Interviewer: A lysine stands out on this target, its long charged side chain set among alanines and leucines. The target is the Ner winged helix-turn-helix DNA-binding domain-containing protein from Gammaproteobacteria, and the binder is a nanobody. Here are the two starting chains, each numbered sequentially from its first residue.

Target sequence: MNHDQIKKALHDKGLTFTALAKASGKKYQTLTACSMRKVTSKPCALIIAAGLGMDVNEVFPDVEQYKSKSRKELTTGSLDKAKAALKKANLEVAVA

Starting nanobody: EVQLVESGGGLVQAGGSLRLSCVASGITISSRILAWYRQPPGNERDWVATIMGSLLKYADSVKGRFTVSRDNAKNTLYLQMNSLEPEDTATYYCWDANADIWGQGTLVTVSS

The predicted pose of the binder on its target:
Amino acid sequence: MNHDQIKKALHDKGLTFTALAKASGKKYQTLTACSMRKVTSKPCALIIAAGLGMDVNEVFPDVEQYKSKSRKELTTGSLDKAKAALKKANLEVAVA
Amino acid sequence: EVQLVESGGGLVQAGGSLRLSCVASGITISSRILAWYRQPPGNERDWVATIMGSLLKYADSVKGRFTVSRDNAKNTLYLQMNSLEPEDTATYYCWDANADIWGQGTLVTVSS
């Protein structure tokens, strides 16, 4: 999705980048820069995708850094690194 | 119309635990960005925690003590509060970010 598509899809759910910033503690400018592909930030991309109710790879298919790796590429602590990146962005994954 | 109804507040001793509930109607909570806020007596509302899909975020003052969760079958958001302290005394509100709707609040009083 491009930036304008992301904005429109958020608006259709009653959300704005300002609301995402308020809900996530991220700066408005960081979220919009991530949406515009001006920065690469997996925590910001996950926040935007969560607002859309979409998988991050559906929203950002063009950003290789957000793609899930093969099982072999993930077995050497990649999950712990992903958790650390989310914690650094002040985010945690909900446990069902 | 969206309605949020908080419950589970009350008087609790310092060091104790309490679980708050927020029952939603008019929405399916799994599709929403939901948050807990609190308003201490004579102060402004302070953010406590947010749930966005599978992502959770907590205020630094409550990390490790408070846990947000949801039960989609009951359309209910929970706030589990452990190791409560007198500074946790406040009216607790749930907030739907998508609709910008608040519940009525539930009072939590922590005595020393």

What does the nanobody face there?

Designer: That lysine is K22 of the target. Near it lie A19, L20 and A23, with L46, I47 and A50 adding more greasy surface from another helix. A strand, L91 to V93, offers backbone as well as side chains. In the starting model, the binder's W95 lies against K22, its L55 covers L46 and I47, and its S54 and L56 pair backbone to backbone with A94 and E92. Every structure and every verdict on binding discussed here was generated by a structure prediction model; none was measured, so real binding remains unknown.

Interviewer: Start with that tryptophan in CDR3. What does W95→I do?

Designer: It is less likely to bind, by the model, so the parent stays. W95 rests on the target's K22 beforehand; with I95, the model settles on no trustworthy placement. My inference is that isoleucine, smaller and without an aromatic ring, covers the lysine's long side chain less well.

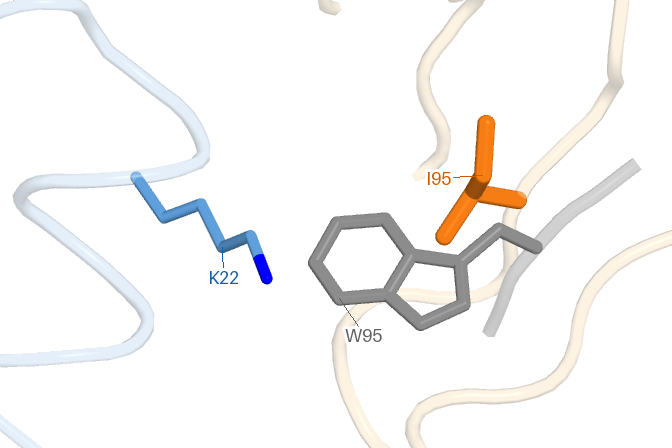
W95→I beside target residue K22, with the old side chain gray, the new one orange and the target's residues blue. Here and below, any dashes link polar atoms that lie close in one sampled model; some don't hold up in repeat predictions, and the text doesn't count them.

Interviewer: Two positions along in CDR3 there is a small residue. What about A97→H?

Designer: This substitution is predicted to weaken binding, and the parent is kept. A97 makes only slight contact with the target's G14 and L15. The histidine version again yields no dependable pose. A likely reason is size: histidine is much bulkier than alanine, and this part of the interface may have little room for it.

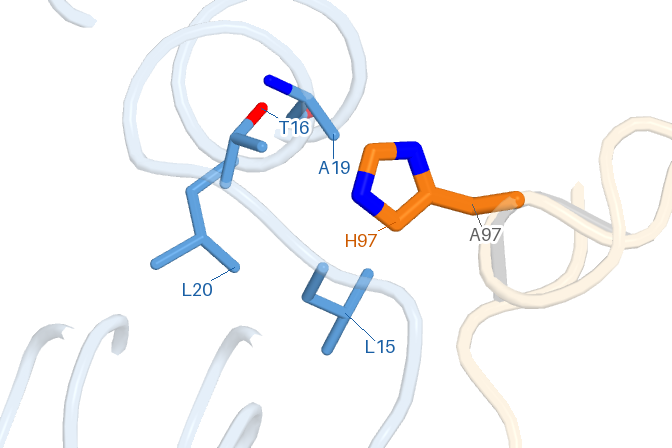
A97→H laid onto the earlier design's pose, with target residues L15, T16, A19 and L20.

Interviewer: Now CDR2. K57 is charged; what happens with K57→L?

Designer: It is computed to be strongly favorable, and it becomes the new parent. K57's side chain hydrogen-bonds to the backbone of the target's S24 and also lies against that residue. L57 gives up the hydrogen bond but reaches I47 and L91 while still touching S24. The inference is simple: a greasy side chain suits greasy neighbors better than a charged one does. Elsewhere, the binder's D60 gains a hydrogen bond to N90, and its K63 gains one to the backbone of K87.

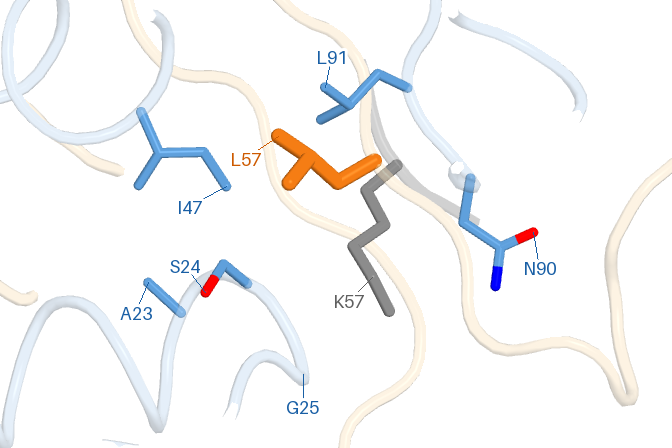
K57→L with target residues A23, S24, G25, I47, N90 and L91.

Interviewer: Back to 95, this time keeping an aromatic ring: W95→Y?

Designer: By the model, this version is much less likely to bind, so the parent is unchanged. W95 now covers both K22 and A23 of the target, whereas Y95 only grazes K22. Tyrosine's smaller ring probably covers too little surface. The binder's D100 picks up a salt bridge with K22, but W47 loses its contacts with A23 and L55 loses I47. In the prediction, the new salt bridge doesn't make up for those losses.

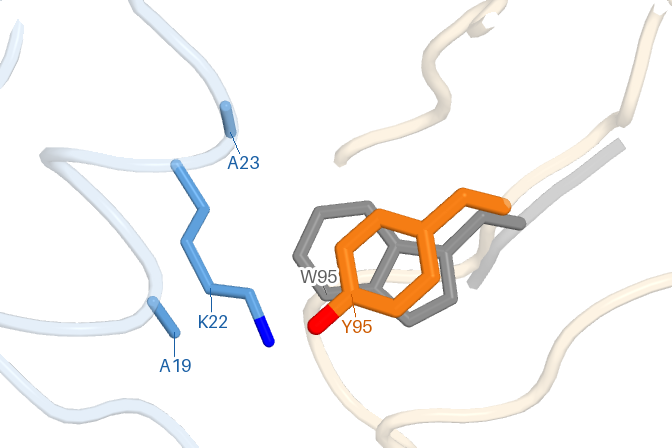
W95→Y with target residues A19, K22 and A23.

Interviewer: In CDR1, I33 faces the target's L15. What does I33→V change?

Designer: The prediction is a plain improvement in binding, and V33 joins the parent. Both side chains pack against L15, so the direct contact looks much the same. The visible gain is at the binder's L55, which now also reaches L91. Valine is slightly smaller and still greasy, so it may let the loops settle a little better, though the contacts alone don't prove that.

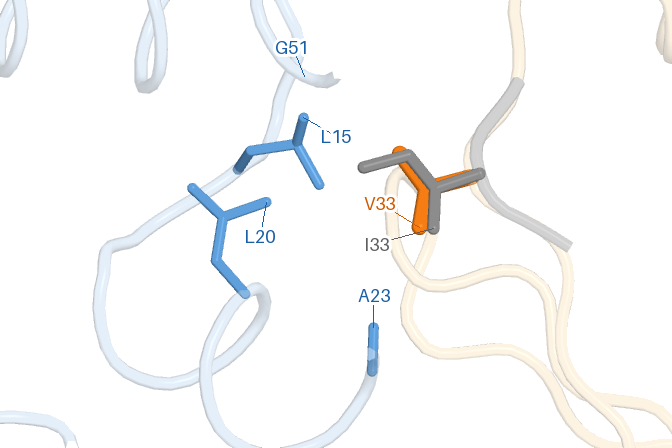
I33→V with target residues L15, L20, A23 and G51.

Interviewer: L56 sits beside the target's strand. How does L56→M fare?

Designer: About even with the parent, which stays in place. L56 pairs with E92 through its backbone and packs on E92 and A94. M56 keeps the backbone pairing and the E92 packing but loses A94. Since both are flexible, greasy side chains, a near-tie is reasonable.

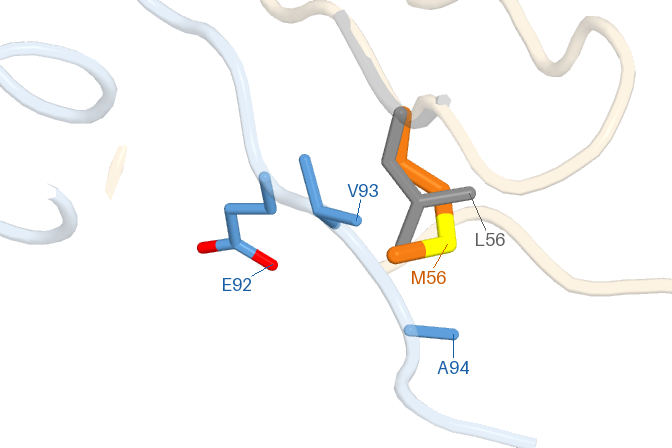
L56→M with target residues E92, V93 and A94.

Interviewer: Return to 57, now with a small polar residue: L57→S?

Designer: Binding is predicted to weaken greatly, and the parent holds. L57 packs on S24, I47 and L91. S57 replaces that with side-chain hydrogen bonds to the backbone of S24 and N90. The likely cost is the greasy contact: serine is too short and polar to fill leucine's place against I47 and L91.

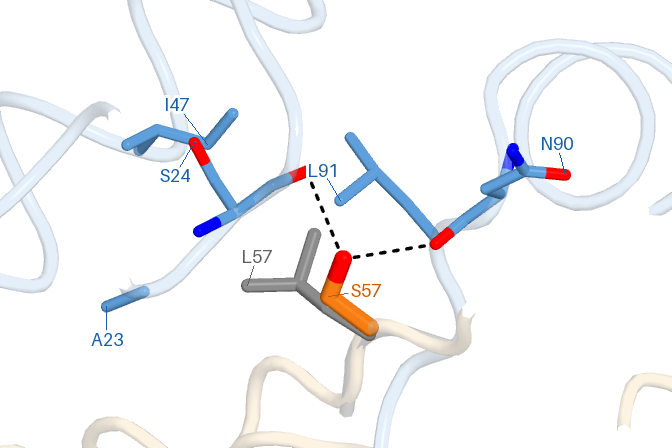
L57→S with target residues A23, S24, I47, N90 and L91.

Interviewer: The neighboring tyrosine lies against a glutamate. What about Y58→I?

Designer: The model sees no real difference, so the parent remains. Y58 packs on the target's E92, while I58 has no lasting contact with the target, and the binder's L55 loses its touch on L91. The even result suggests that tyrosine's side chain contributes little here, at least in the prediction.

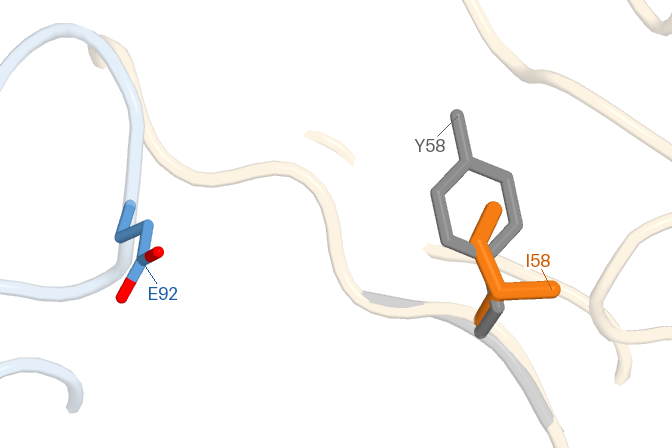
Y58→I with target residue E92.

Interviewer: Next, three CDR2 substitutions together: S54→R + L56→K + L57→N.

Designer: The combination is computed to be highly unfavorable, and the parent stands. S54 and L56 had paired backbone to backbone with A94 and E92; neither R54 nor K56 keeps a steady contact. N57 only brushes S24 and I47, where L57 had packed firmly. Putting polar and charged side chains along a largely greasy stretch plausibly hurts, but this round can't divide the blame among the three.

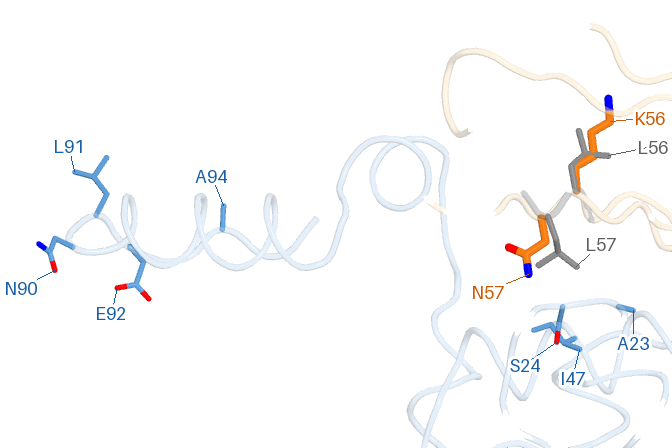
L56→K and L57→N with target residues A23, S24, I47, N90, L91, E92 and A94.

Interviewer: Another trio, spread over all three CDRs: R32→Q + T50→S + A99→L?

Designer: Together they are more likely to bind, by the model, and all three carry forward. S50 keeps what T50 had: a side-chain hydrogen bond to the backbone of A23, and packing on that residue. Positions 32 and 99 have no steady target contact before or after. The binder's M52 gains packing on A23, while K63 loses its hydrogen bond to N90. These contacts don't show which substitution helps, so the credit stays shared.

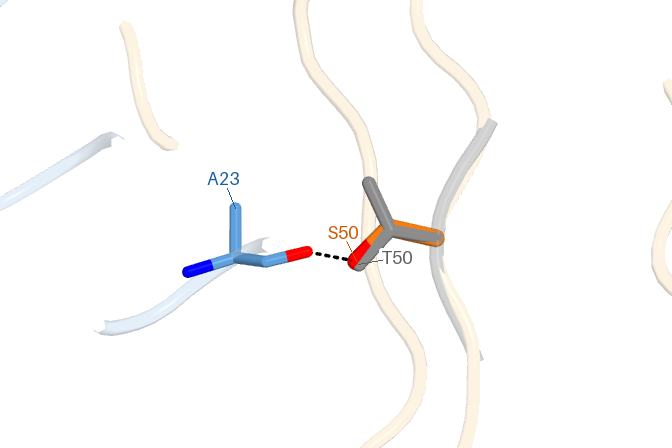
T50→S with target residue A23.

Interviewer: With that as the parent, what does S50→T + S54→D + N98→Q do?

Designer: It is predicted to weaken binding, so the parent is retained. T50 and D54 preserve the direct contacts of the serines they replace. The clearest local change is in CDR3: N98's side chain hydrogen-bonds to the backbone of K13, and Q98 loses that bond, packing on G14 and L15 instead. Glutamine's extra length may misplace its polar end, but with three substitutions at once that remains a suspicion.

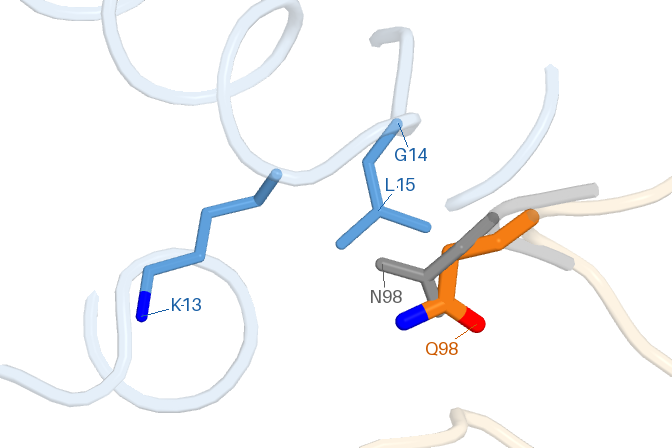
N98→Q with target residues K13, G14 and L15.

Interviewer: A different set at overlapping positions: S54→Y + W95→Y + N98→D?

Designer: This trio is much less likely to bind, by the model, and the parent doesn't change. The parent has S54 paired with A94, W95 spread over A19, K22 and A23, and N98 bonded to the backbone of K13. With all three replaced, no reliable pose emerges. W95→Y did poorly alone in an earlier parent, so it may well contribute, but the other two can't be judged separately.

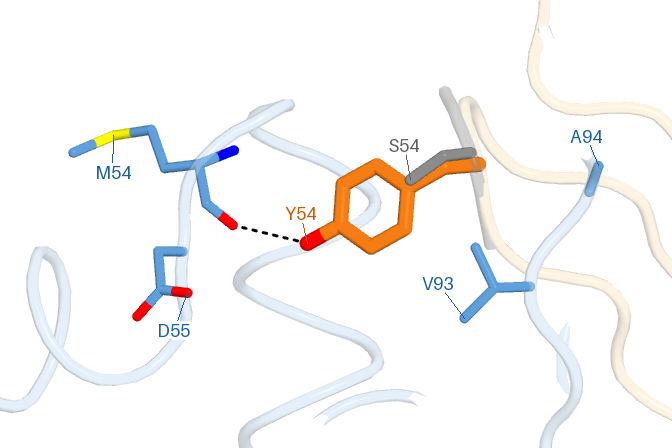
S54→Y with target residues M54, D55, V93 and A94.

Interviewer: What if 54 simply loses its side chain, S54→G?

Designer: The prediction barely moves, and the parent is kept. G54 maintains the backbone pairing with A94, which never depended on serine's side chain. The binder's K63 also gains contact with N90, without a clear benefit. The inference is that serine's small hydroxyl matters little here.

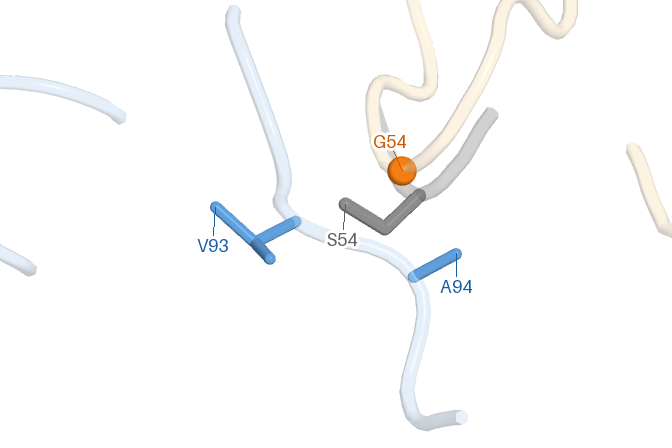
S54→G with target residues V93 and A94.

Interviewer: Position 57 again, with a long charged residue: L57→R?

Designer: Strongly unfavorable, as computed, so leucine stays. R57 hydrogen-bonds through its side chain to the backbone of S24 and still packs on S24 and I47, but it loses L91. It also brings a positive charge close to the target's K26, and that repulsion is a plausible reason for the drop. The binder's M52 loses A23 as well.

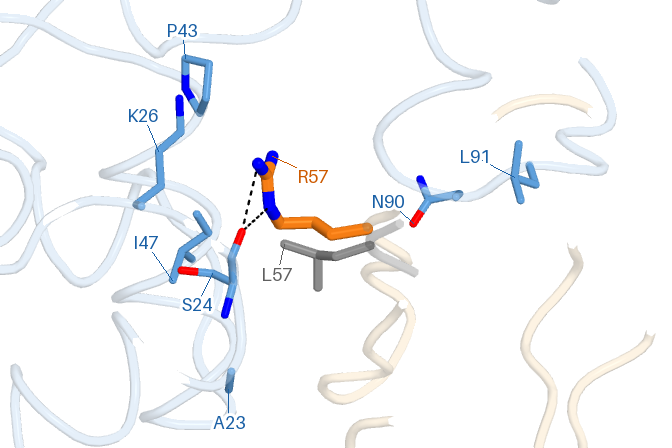
L57→R with target residues A23, S24, K26, P43, I47, N90 and L91.

Interviewer: Then a greasy but larger one: L57→F?

Designer: It too is predicted to weaken binding by a wide margin, and the parent survives. F57 touches the same three residues as L57: S24, I47 and L91. The losses are nearby, where the binder's W47 no longer hydrogen-bonds to the backbone of A23 and L55 no longer packs on I47. Perhaps the bulkier ring disturbs its neighbors; greasiness alone is evidently not enough.

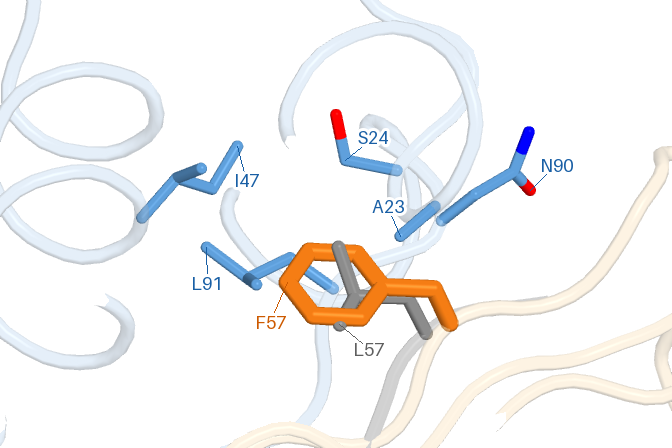
L57→F with target residues A23, S24, I47, N90 and L91.

Interviewer: M52 sits deep among the target's helices. Does M52→Y work there?

Designer: By the model it is far less likely to bind, and methionine remains in the parent. That is surprising from the contacts, because Y52 still packs on L20, A23, I47 and A50 and adds side-chain hydrogen bonds to the backbone of L20 and A23. The listed contacts don't explain the drop. Tyrosine's stiffer, bulkier ring may fit less easily than flexible methionine, but that is only a guess.

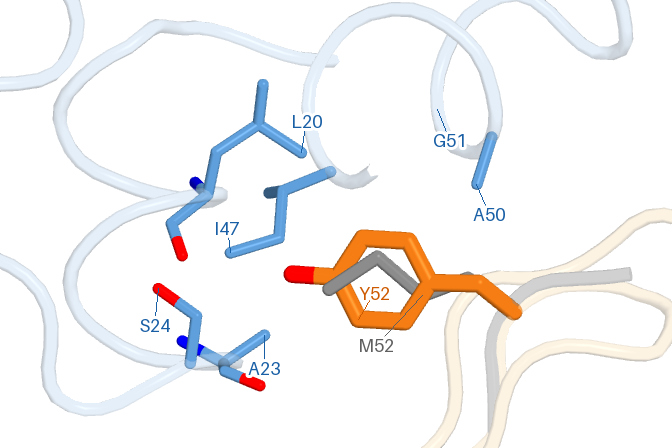
M52→Y with target residues L20, A23, S24, I47, A50 and G51.

Interviewer: And V33→H in CDR1?

Designer: Binding is predicted to suffer badly, so the parent keeps its valine. H33 still packs on L15, adds G51, and hydrogen-bonds to the backbone of A50 and G51. D100 of the binder also gains a salt bridge with K22, while M52 loses A23. More polar contacts don't bring a better prediction; a plausible reason is that histidine is larger and more polar than this greasy spot favors.

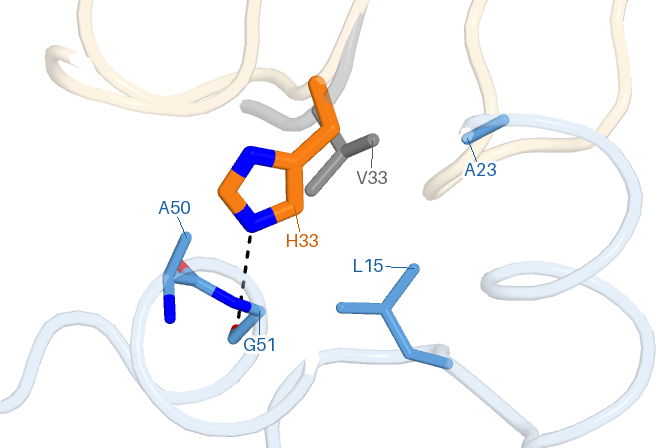
V33→H with target residues L15, A23, A50 and G51.

Interviewer: One more ring at 57: L57→Y?

Designer: This is computed to be much worse than the parent, which is again unchanged. Y57 keeps S24 and I47 but loses L91, and the binder's L55 lets go of I47 and A50. M52 gains S24, which doesn't compensate in the prediction. As with phenylalanine, the ring's bulk is the likeliest problem.

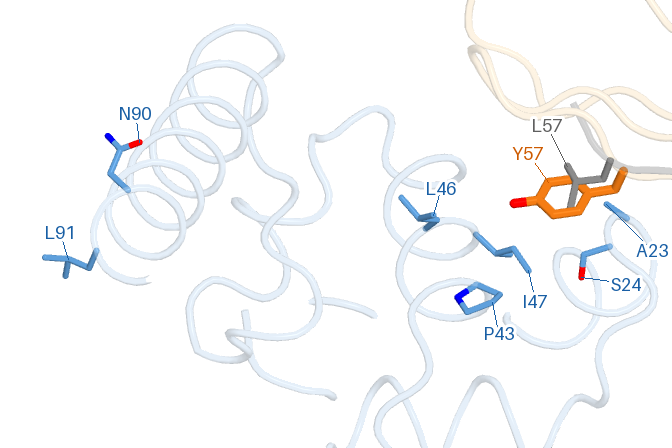
L57→Y with target residues A23, S24, P43, L46, I47, N90 and L91.

Interviewer: So which design ends up on top?

Designer: The parent set by R32→Q + T50→S + A99→L, which also carries K57→L and I33→V. It is predicted to bind far better than the starting nanobody, with a confident interface.

Final nanobody: EVQLVESGGGLVQAGGSLRLSCVASGITISSQVLAWYRQPPGNERDWVASIMGSLLLYADSVKGRFTVSRDNAKNTLYLQMNSLEPEDTATYYCWDANLDIWGQGTLVTVSS

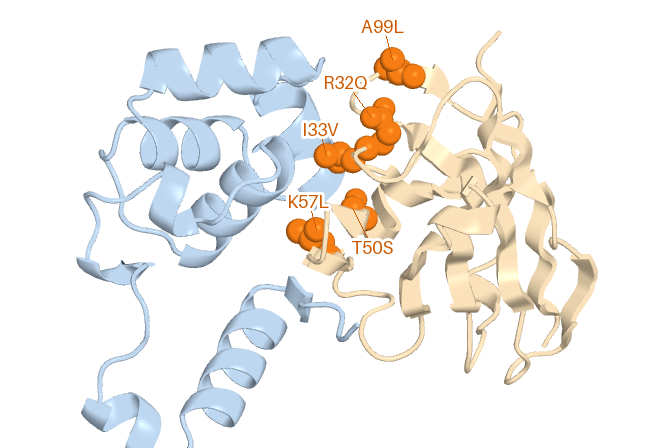
The whole final complex, with the target pale blue, the binder pale orange, and the side chains that differ from the start shown as orange spheres.

Interviewer: What does this target want from a binder?

Designer: The predictions favor a greasy CDR2 centered on leucine at 57, against S24, I47 and L91. Lysine, serine, arginine, phenylalanine and tyrosine all fare much worse there, so both greasiness and size seem to matter. M52 and L55 fill the neighboring helical surface; tyrosine at 52 is disfavored, and 55 was never varied. At 33, valine is favored over isoleucine and histidine.

In CDR3, tryptophan at 95 is favored for covering K22 and its alanine neighbors, since isoleucine and tyrosine both do worse. Alanine at 97 is better left small than replaced by histidine. Asparagine at 98 looks useful for its bond to the backbone of K13, but its replacements were tested only in combinations.

Along the strand, backbone pairing with E92 and A94 seems to matter more than exact side chains: serine or glycine serves at 54, leucine or methionine at 56, and tyrosine or isoleucine at 58. Larger or charged choices at 54, and lysine at 56, appear only in losing combinations, so caution is wiser than a firm rule. Serine at 50 belongs to a winning trio, but its own share is unknown. Above all, an added hydrogen bond or salt bridge is no guarantee: several substitutions gain one and are still predicted to bind worse.